The target was thiamine diphosphokinase from Pseudomonadota.

Target sequence: MSHEDIVISDRPVLMLGGAVTEAALRVVGGLLAEPDLAGAPVVAVDGGARLAISAGLTPQAVIGDFDSLGPDEAAQFDPATLHRITEQETTDFDKALRSVRAPVVLGAGFHGARIDHHLAALSVLARFPDRHCILVGTEDVTCLCPPELAIDLSPGDWLSLFPLAEVQGTSSGLEWPIDGLRFRPDHRIGTSNRVTEGRVRLQMTAPGMLLILPRRALRPLLAALSRSGARWPARAG

Starting minibinder sequence: MRKRNFKGHTLKQYVIENSYGEKVAVNFALDKDGKGVKLPVVKLKPSELNDESLDKIFDKYVEIFKEFYKKKYGKELEDA

Computed backbone of the complex, before any changes:
């Protein structure tokens, strides 16, 4: 149960969360309209099964403690795809992300109306720094910044760095360089930086920096994460 | 964005921008239980990014779903 992989894919995996809104359905529709993602395996996280049903998708797995997924809804799925994990101290997103091995996980349905659920999803990104996971919203994409990243963006694009822990790093290609700055969630944050020439390079000293980009940057971000050989080690458990 | 209600189904169209900068129309047909049928994605030309063109695209989509419904269930899709 602990570190068992439920889904193993050599392709990006679409992971659907329980924030089942009109906005989430639009995000899923947009991801399915991406040429590279049309046939992506789908994993639903507890109530995210509802989002999968609304989008006409058949998830390869449904993972969680199933406290929000009702029996009638669960009955719509092949029992073999239902994977109950009942740990009380972890969220369903935590359970699902550690159970999926893929080059990248794309999360939709994690941008909910309640800020606490959204914060919890961001916290999970920091708990698994060895995983590439991008949370996709209507306006933005968010991931944990890897140790090194080189990404091709458009001049004038906004780019935000938001620390979840004390982090330092270096940059090139930003209007406001980060070299020599100490970031902390309760002090210095790096929202609304700007891309100057297009090519951006980032280096971080520790895991804990969220990278937030415009939604249109999803493809360049996927390419940059695919090219990066640098990953944080898994956190000791 | 665009919505049409029928007895037993709701059709919805969203216009979104993909990562290539292309505008696409994504259409869903949801039954009374919220169960969706994924329908074809429609790539939009710049000249189609207006209400009149989008209404016409959505209307064509509605007619395609009516034909699908009739073939599957042997009866006409009724207005709500």
């Amino acid at each position: 149960m602990s570190h068992e992989d439920i889904v193993i894919s050599d392709r990006p995996v679409l992971m659907l969360g329980g924030a089942v809104t009109e906005a989430a359905l639009r995000v899923v529709g947009g991801l399915l309209a991406e040429p590279d993602l049309a046939g992506a395996p789908v994993v639903a996280v507890d109530g995210g099964a509802r989002l999968a049903i609304s989008a006409g998708l058949t998830p390869q797995a449904v993972i969680g403690d199933f406290d929000s997924l009702g029996p009638d809804e669960a009955a719509q799925f092949d029992p073999a795809t239902l994977h109950r994990i009942t740990e009380q101290e972890t969220t369903d997103f935590d359970k699902a992300l550690r159970s999926v091995r893929a080059p990248v996980v794309l999360g939709a349905g994690f941008h909910g109306a309640r800020i606490d659920h959204h914060l919890a999803a961001l916290s999970v990104l920091a708990r698994f720094p060895d995983r590439h996971c991008i949370l996709v919203g209507t306006e933005d994409v968010t991931c944990l910044c890897p140790p090194e990243l080189a990404i091709d963006l458009s001049p004038g694009d906004w780019l935000s760095l938001f620390p979840l822990a004390e982090v330092q790093g270096t940059s090139s290609g930003l209007e406001w360089p980060i070299d020599g700055l100490r970031f902390r969630p309760d002090h210095r944050i790096g929202t609304s930086n700007r891309v100057t020439e297009g090519r951006v390079r980032l280096q971080m000293t520790a895991p804990g920096m969220l990278l937030i980009l415009p939604r249109r940057a999803l493809r360049p971000l996927l390419a940059a994460l695919s090219r990066s050989g640098a990953r944080w080690p898994a956190r000791a458990g | 964005m665009r919505k049409r209600n029928f007895k037993g189904h709701t059709l919805k169209q969203y216009v979104i921008e993909n990562s290539y900068g292309e505008k696409v129309a994504v259409n869903f047909a949801l039954d009374k239980d919220g169960k969706g049928v994924k329908l074809p994605v429609v790539k939009l030309k710049p000249s189609e990014l207006n209400d009149e063109s989008l209404d016409k695209i959505f209307d064509k989509y509605v007619e395609i779903f009516k034909e699908f419904y009739k073939k599957k269930y042997g009866k006409e899709l009724e207005d709500a």

However plausible, all structures and binding effects described here were computed rather than measured.

## Mutant 1: position 28

Bearing the edit of phenylalanine 28 to glutamine, the binder was predicted to bind less strongly. Neither the starting design nor this third-strand mutant could be placed reliably on the target, so no contacts explained the loss. The starting design remained the parent, the best design so far and the basis for the next edit.

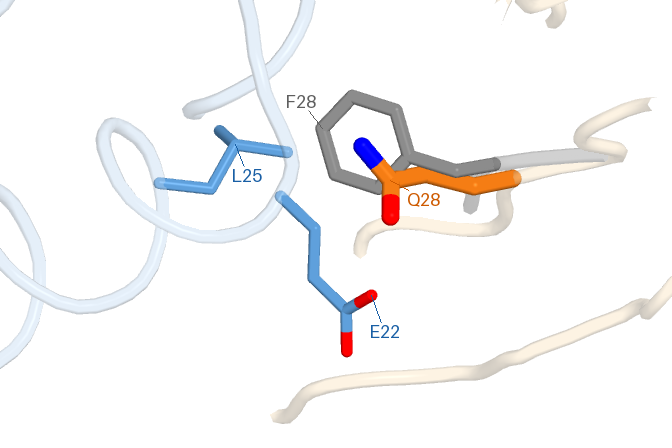
Phenylalanine 28 (gray, overlaid on the mutant's pose) to glutamine (orange), with target Glu22 and Leu25 (blue). Dashes in these pictures mark polar contacts in a single prediction; the discussion ignores those that don't recur across predictions.

## Mutant 2: position 26

When it came to valine 26 to leucine, predicted binding improved. The binder now adopted a well-defined pose, with Leu26, on its third strand, resting against target Gly29. Glycine leaves a shallow hollow on a helix, which the longer leucine may have filled better. This mutant became the parent.

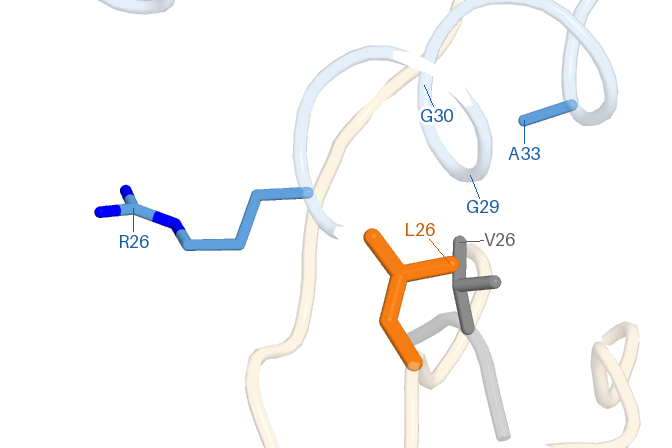
Valine 26 to leucine, with target Arg26, Gly29, Gly30 and Ala33.

## Mutant 3: positions 28, 30 and 35

Changing phenylalanine 28 to isoleucine, leucine 30 to glutamate and lysine 35 to arginine sharply lowered predicted affinity. In the parent, Phe28 lay against target Leu25 and Arg26, Leu30 met target Glu22, and the loop residue Lys35 grazed target Val20. The mutant had no dependable pose and was discarded. Losing the aromatic ring or placing an acid beside target Glu22 could each have hurt, but the edits were not separated.

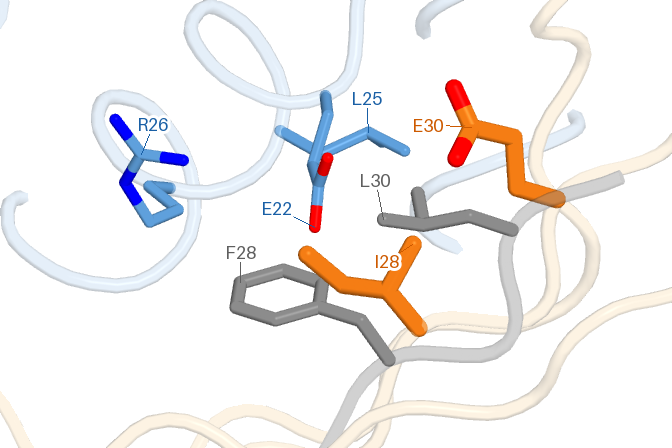
Phenylalanine 28 to isoleucine and leucine 30 to glutamate, with target Glu22, Leu25 and Arg26.

## Mutant 4: position 30

With leucine 30 changed to isoleucine, the binder was expected to bind about as strongly as before. Both isomers packed against target Glu22, suggesting that this third-strand site accepted either branching pattern. The parent was kept.

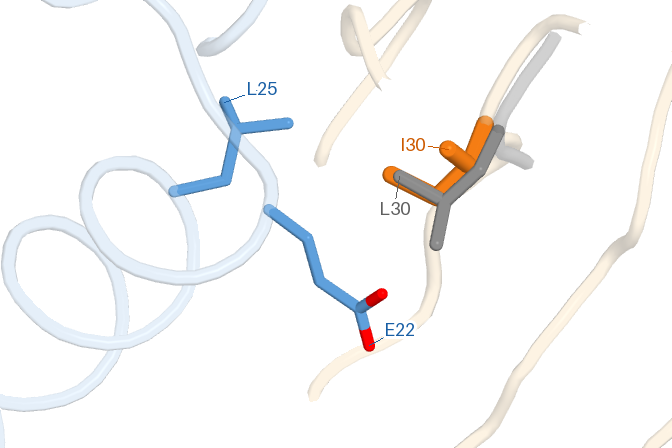
Leucine 30 to isoleucine, with target Glu22 and Leu25.

## Mutant 5: position 38

For lysine 38 to tryptophan, modelled binding stayed roughly where it was. Lys38, on the fourth strand, had shared a backbone-to-backbone hydrogen bond with target Ser54, which tryptophan only brushed. Binder Ser19 and Tyr20 gained contact with target Arg219, perhaps offsetting the loss. The edit was not retained.

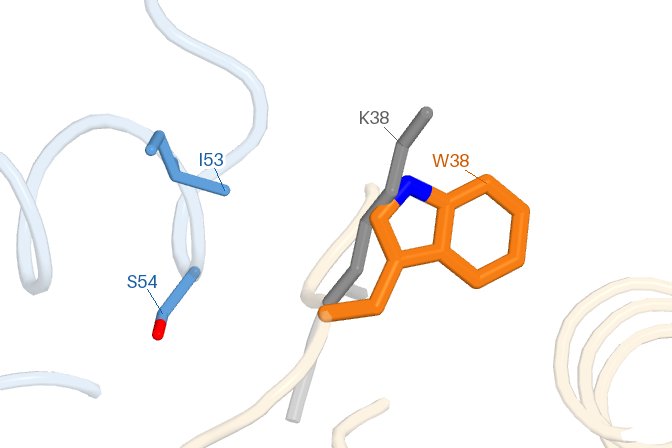
Lysine 38 to tryptophan, with target Ile53 and Ser54.

## Mutant 6: position 12

The effect of lysine 12 to glutamate was a large drop in predicted affinity. From the second strand, Lys12 had lain against target Glu22 and formed a salt bridge with it, whereas the mutant could not be positioned with confidence. Reversing the charge probably turned attraction into repulsion. The parent kept its lysine.

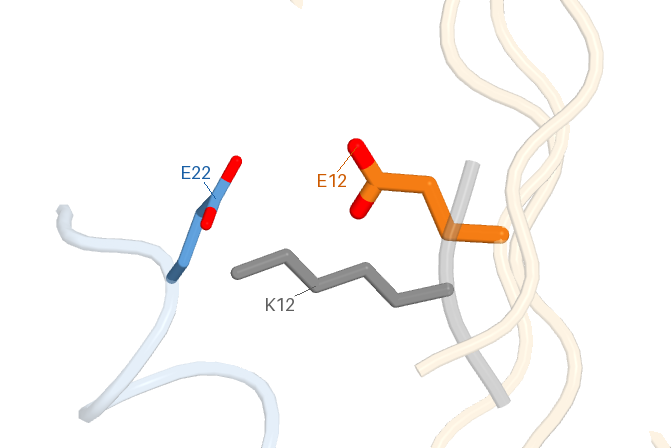
Lysine 12 to glutamate, with target Glu22.

## Mutant 7: position 24

Carrying valine 24 to phenylalanine, the binder was predicted to bind more strongly. Both side chains reached target Ala33 from the third strand, but the ring may have covered its methyl group more fully. In the nearby binder loop, Ser19 gained contact with target Arg219, and Tyr20 gained packing and a hydrogen bond with target Asp36. This mutant became the parent.

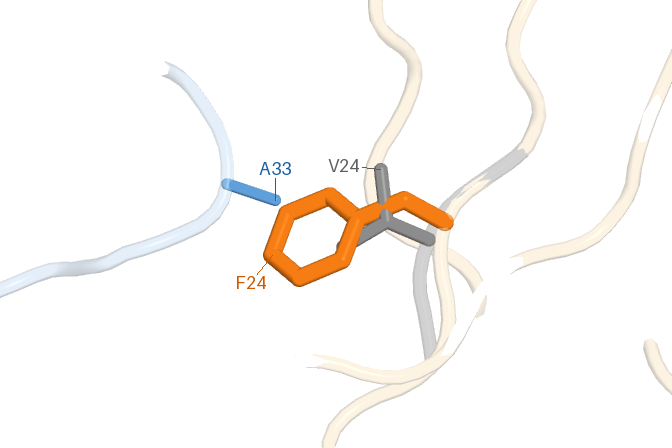
Valine 24 to phenylalanine, with target Ala33.

## Mutant 8: positions 20, 29 and 35

As for tyrosine 20 to aspartate, alanine 29 to valine and lysine 35 to glutamate, predicted binding hardly moved. Binder Tyr20 had packed against target Pro35 and Asp36 and hydrogen-bonded to the latter, while Asp20 merely skimmed Pro35. Binder position 29 made no lasting contact in either form, position 35 lost its faint touch on target Val20, and Leu26 slipped off target Arg26. The lost contacts seemed dispensable, unless the edits compensated for one another. None was carried forward.

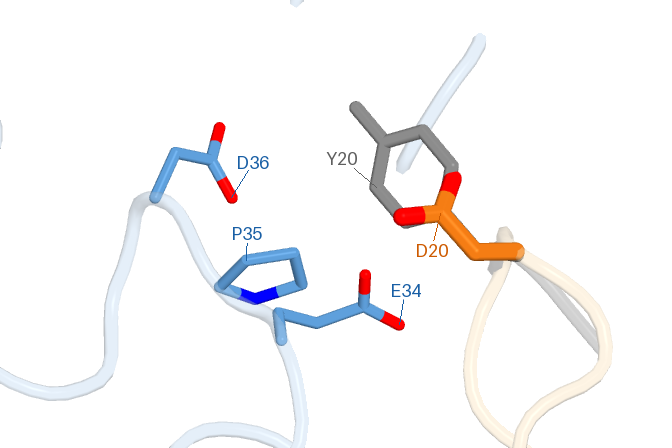
Tyrosine 20 to aspartate, with target Glu34, Pro35 and Asp36.

## Mutant 9: positions 12, 24 and 26

Together, lysine 12 to histidine, phenylalanine 24 to tryptophan and leucine 26 to valine lowered computed affinity. Histidine, shorter and mostly uncharged, still touched target Glu22 but formed no salt bridge. Trp24 stayed on target Ala33, and Val26 kept target Gly29 but lost Arg26. Binder Ile16 and Val41 gained packing against target Gly30 and Gly29, respectively. Mutants 2 and 6 made the shorter valine and the missing charge plausible causes, although neither was isolated here. The parent was kept.

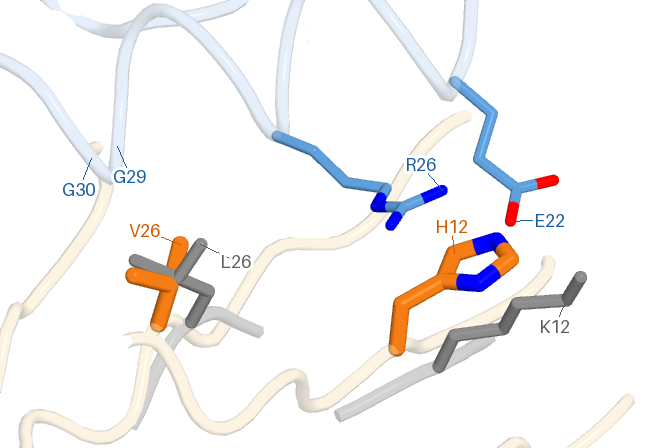
Leucine 26 to valine and lysine 12 to histidine, with target Glu22, Arg26, Gly29 and Gly30.

## Mutant 10: position 36

Bearing glycine 36 to methionine, the binder was expected to bind less strongly. This loop residue kept its backbone hydrogen bond to target Ser54 and added packing against target Leu25 and Ser54, while binder Tyr20 lost its hold on target Asp36. These contacts did not clearly explain the decline, though immobilizing a long, flexible side chain may have carried a cost. The edit was dropped.

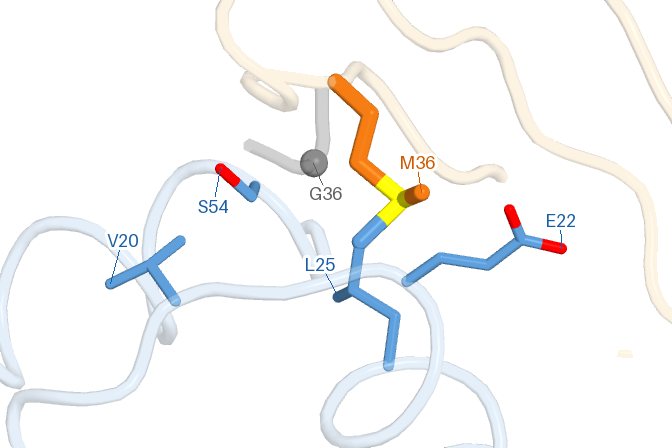
Glycine 36 to methionine, with target Val20, Glu22, Leu25 and Ser54.

## Mutant 11: positions 36, 61 and 76

When it came to glycine 36 to proline, tyrosine 61 to phenylalanine and glutamate 76 to aspartate, modelled binding got better. Pro36 preserved the backbone hydrogen bond to target Ser54 and settled against target Val20, Thr21 and Leu25. Binder positions 61, in the helix, and 76, in a loop, had no persistent target contact before or after. Binder Ser19 and Tyr20 parted from target Arg219 and Asp36, respectively. Proline may have supplied nonpolar surface while stiffening its loop, but it was never tested alone. All three edits passed into the new parent.

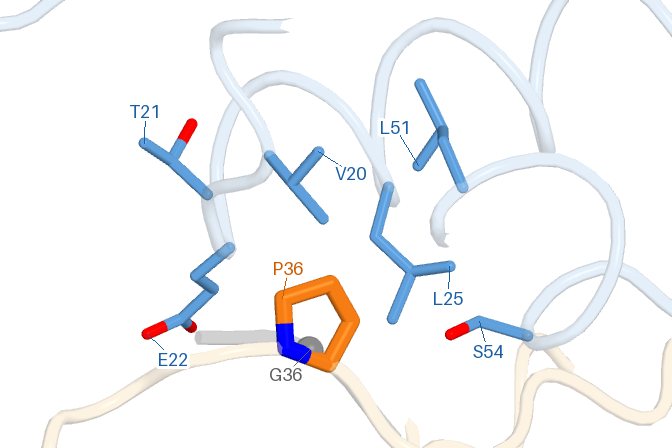
Glycine 36 to proline, with target Val20, Thr21, Leu25 and Ser54.

## Mutant 12: position 40

Changing proline 40 to arginine raised predicted affinity greatly. Neither residue steadily touched the target, although binder Ser19 regained target Arg219, so direct contacts left the gain unexplained. Proline lacks a backbone amide hydrogen and fits poorly in β-strands, and its removal may have steadied the fourth strand. This mutant became the parent.

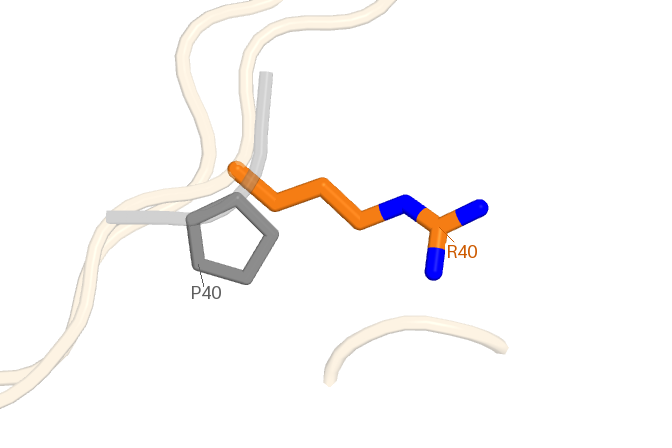
Proline 40 to arginine, with no target residue near enough to be drawn.

## Mutant 13: position 14

With tyrosine 14 changed to phenylalanine, the binder was predicted to bind with much the same strength. Either ring lay against target Arg26 from the second strand, suggesting that the hydroxyl group added little. The parent kept its tyrosine.

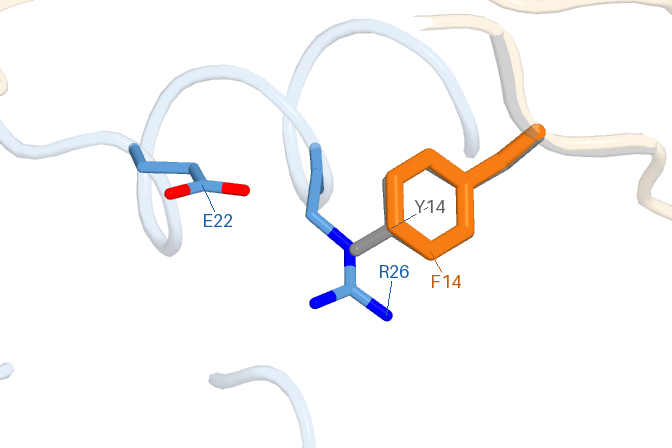
Tyrosine 14 to phenylalanine, with target Glu22 and Arg26.

## Mutant 14: position 41

For valine 41 to aspartate, computed binding became far worse. Val41, on the fourth strand, had only grazed target Gly29, and aspartate made no stable contact. Binder Ser19 lost target Arg219, while Tyr14 gained a hydrogen bond to target Glu22 and Asn18 met target Glu34. So light an original contact could hardly account for the loss. Aspartate, charged and poorly suited to strands, may instead have disturbed the sheet. The edit was discarded.

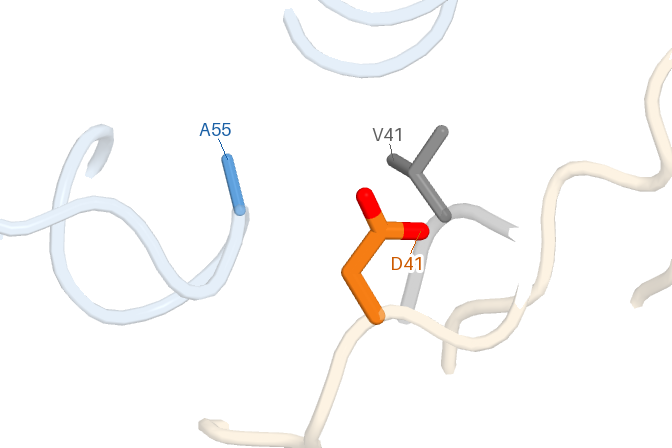
Valine 41 to aspartate, with the parent overlaid on the mutant's pose and target Ala55 shown.

## Mutant 15: position 18

The effect of asparagine 18 to histidine was a steep fall in predicted affinity. Asn18, on the second strand, had both packed against target Ala33 and hydrogen-bonded to its backbone. Histidine kept only the packing, probably because its ring could not reproduce the amide's geometry. New contacts from binder Tyr20, Leu26 and Val41 to target Arg219, Arg26 and Gly29, respectively, did not make up the difference. The parent was kept.

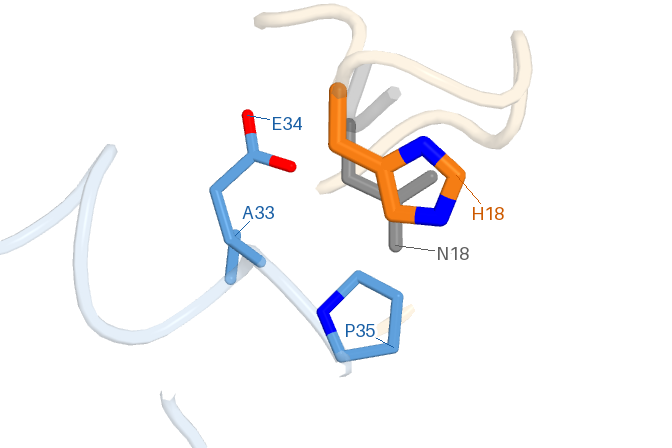
Asparagine 18 to histidine, with target Ala33, Glu34 and Pro35.

## What the predictions favored

Mutant 12 was the best design overall, with a confidently modelled interface and far stronger predicted binding than the start. It differed from the start in carrying Phe24, Leu26, Pro36, Arg40, Phe61 and Asp76.

Final sequence: MRKRNFKGHTLKQYVIENSYGEKFALNFALDKDGKPVKLRVVKLKPSELNDESLDKIFDKFVEIFKEFYKKKYGKDLEDA

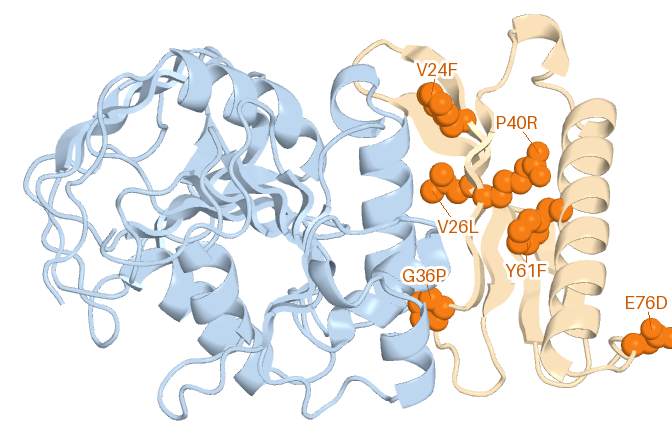
The final complex, with the target pale blue, the binder pale orange and side chains that differ from the start as orange spheres.

The predictions favored a largely nonpolar sheet laid along a target helix. This meant aromatic rings at binder position 24 for target Ala33, at 14 for target Arg26 and at 28 for target Glu22, Leu25 and Arg26. Leucine suited position 26 over target Gly29, and either leucine or isoleucine served at 30. Binder Pro36, introduced with two other edits, extended this surface, as did the unvaried Leu39 against target Leu25 and Ala55.

Among polar contacts, the predictions favored binder Lys12 opposite target Glu22 and binder Asn18 bonded to the backbone of target Ala33. The final model also had hydrogen bonds from binder Ser19 to target Glu34, and from the backbones of binder Pro36 and Leu39 to target Ser54. Arginine was much preferred to proline at binder position 40, despite making no steady contact. The predictions argued against acids at binder positions 12 and 41, histidine at 18, methionine at 36 and, without a reliable pose to explain it, glutamine at 28.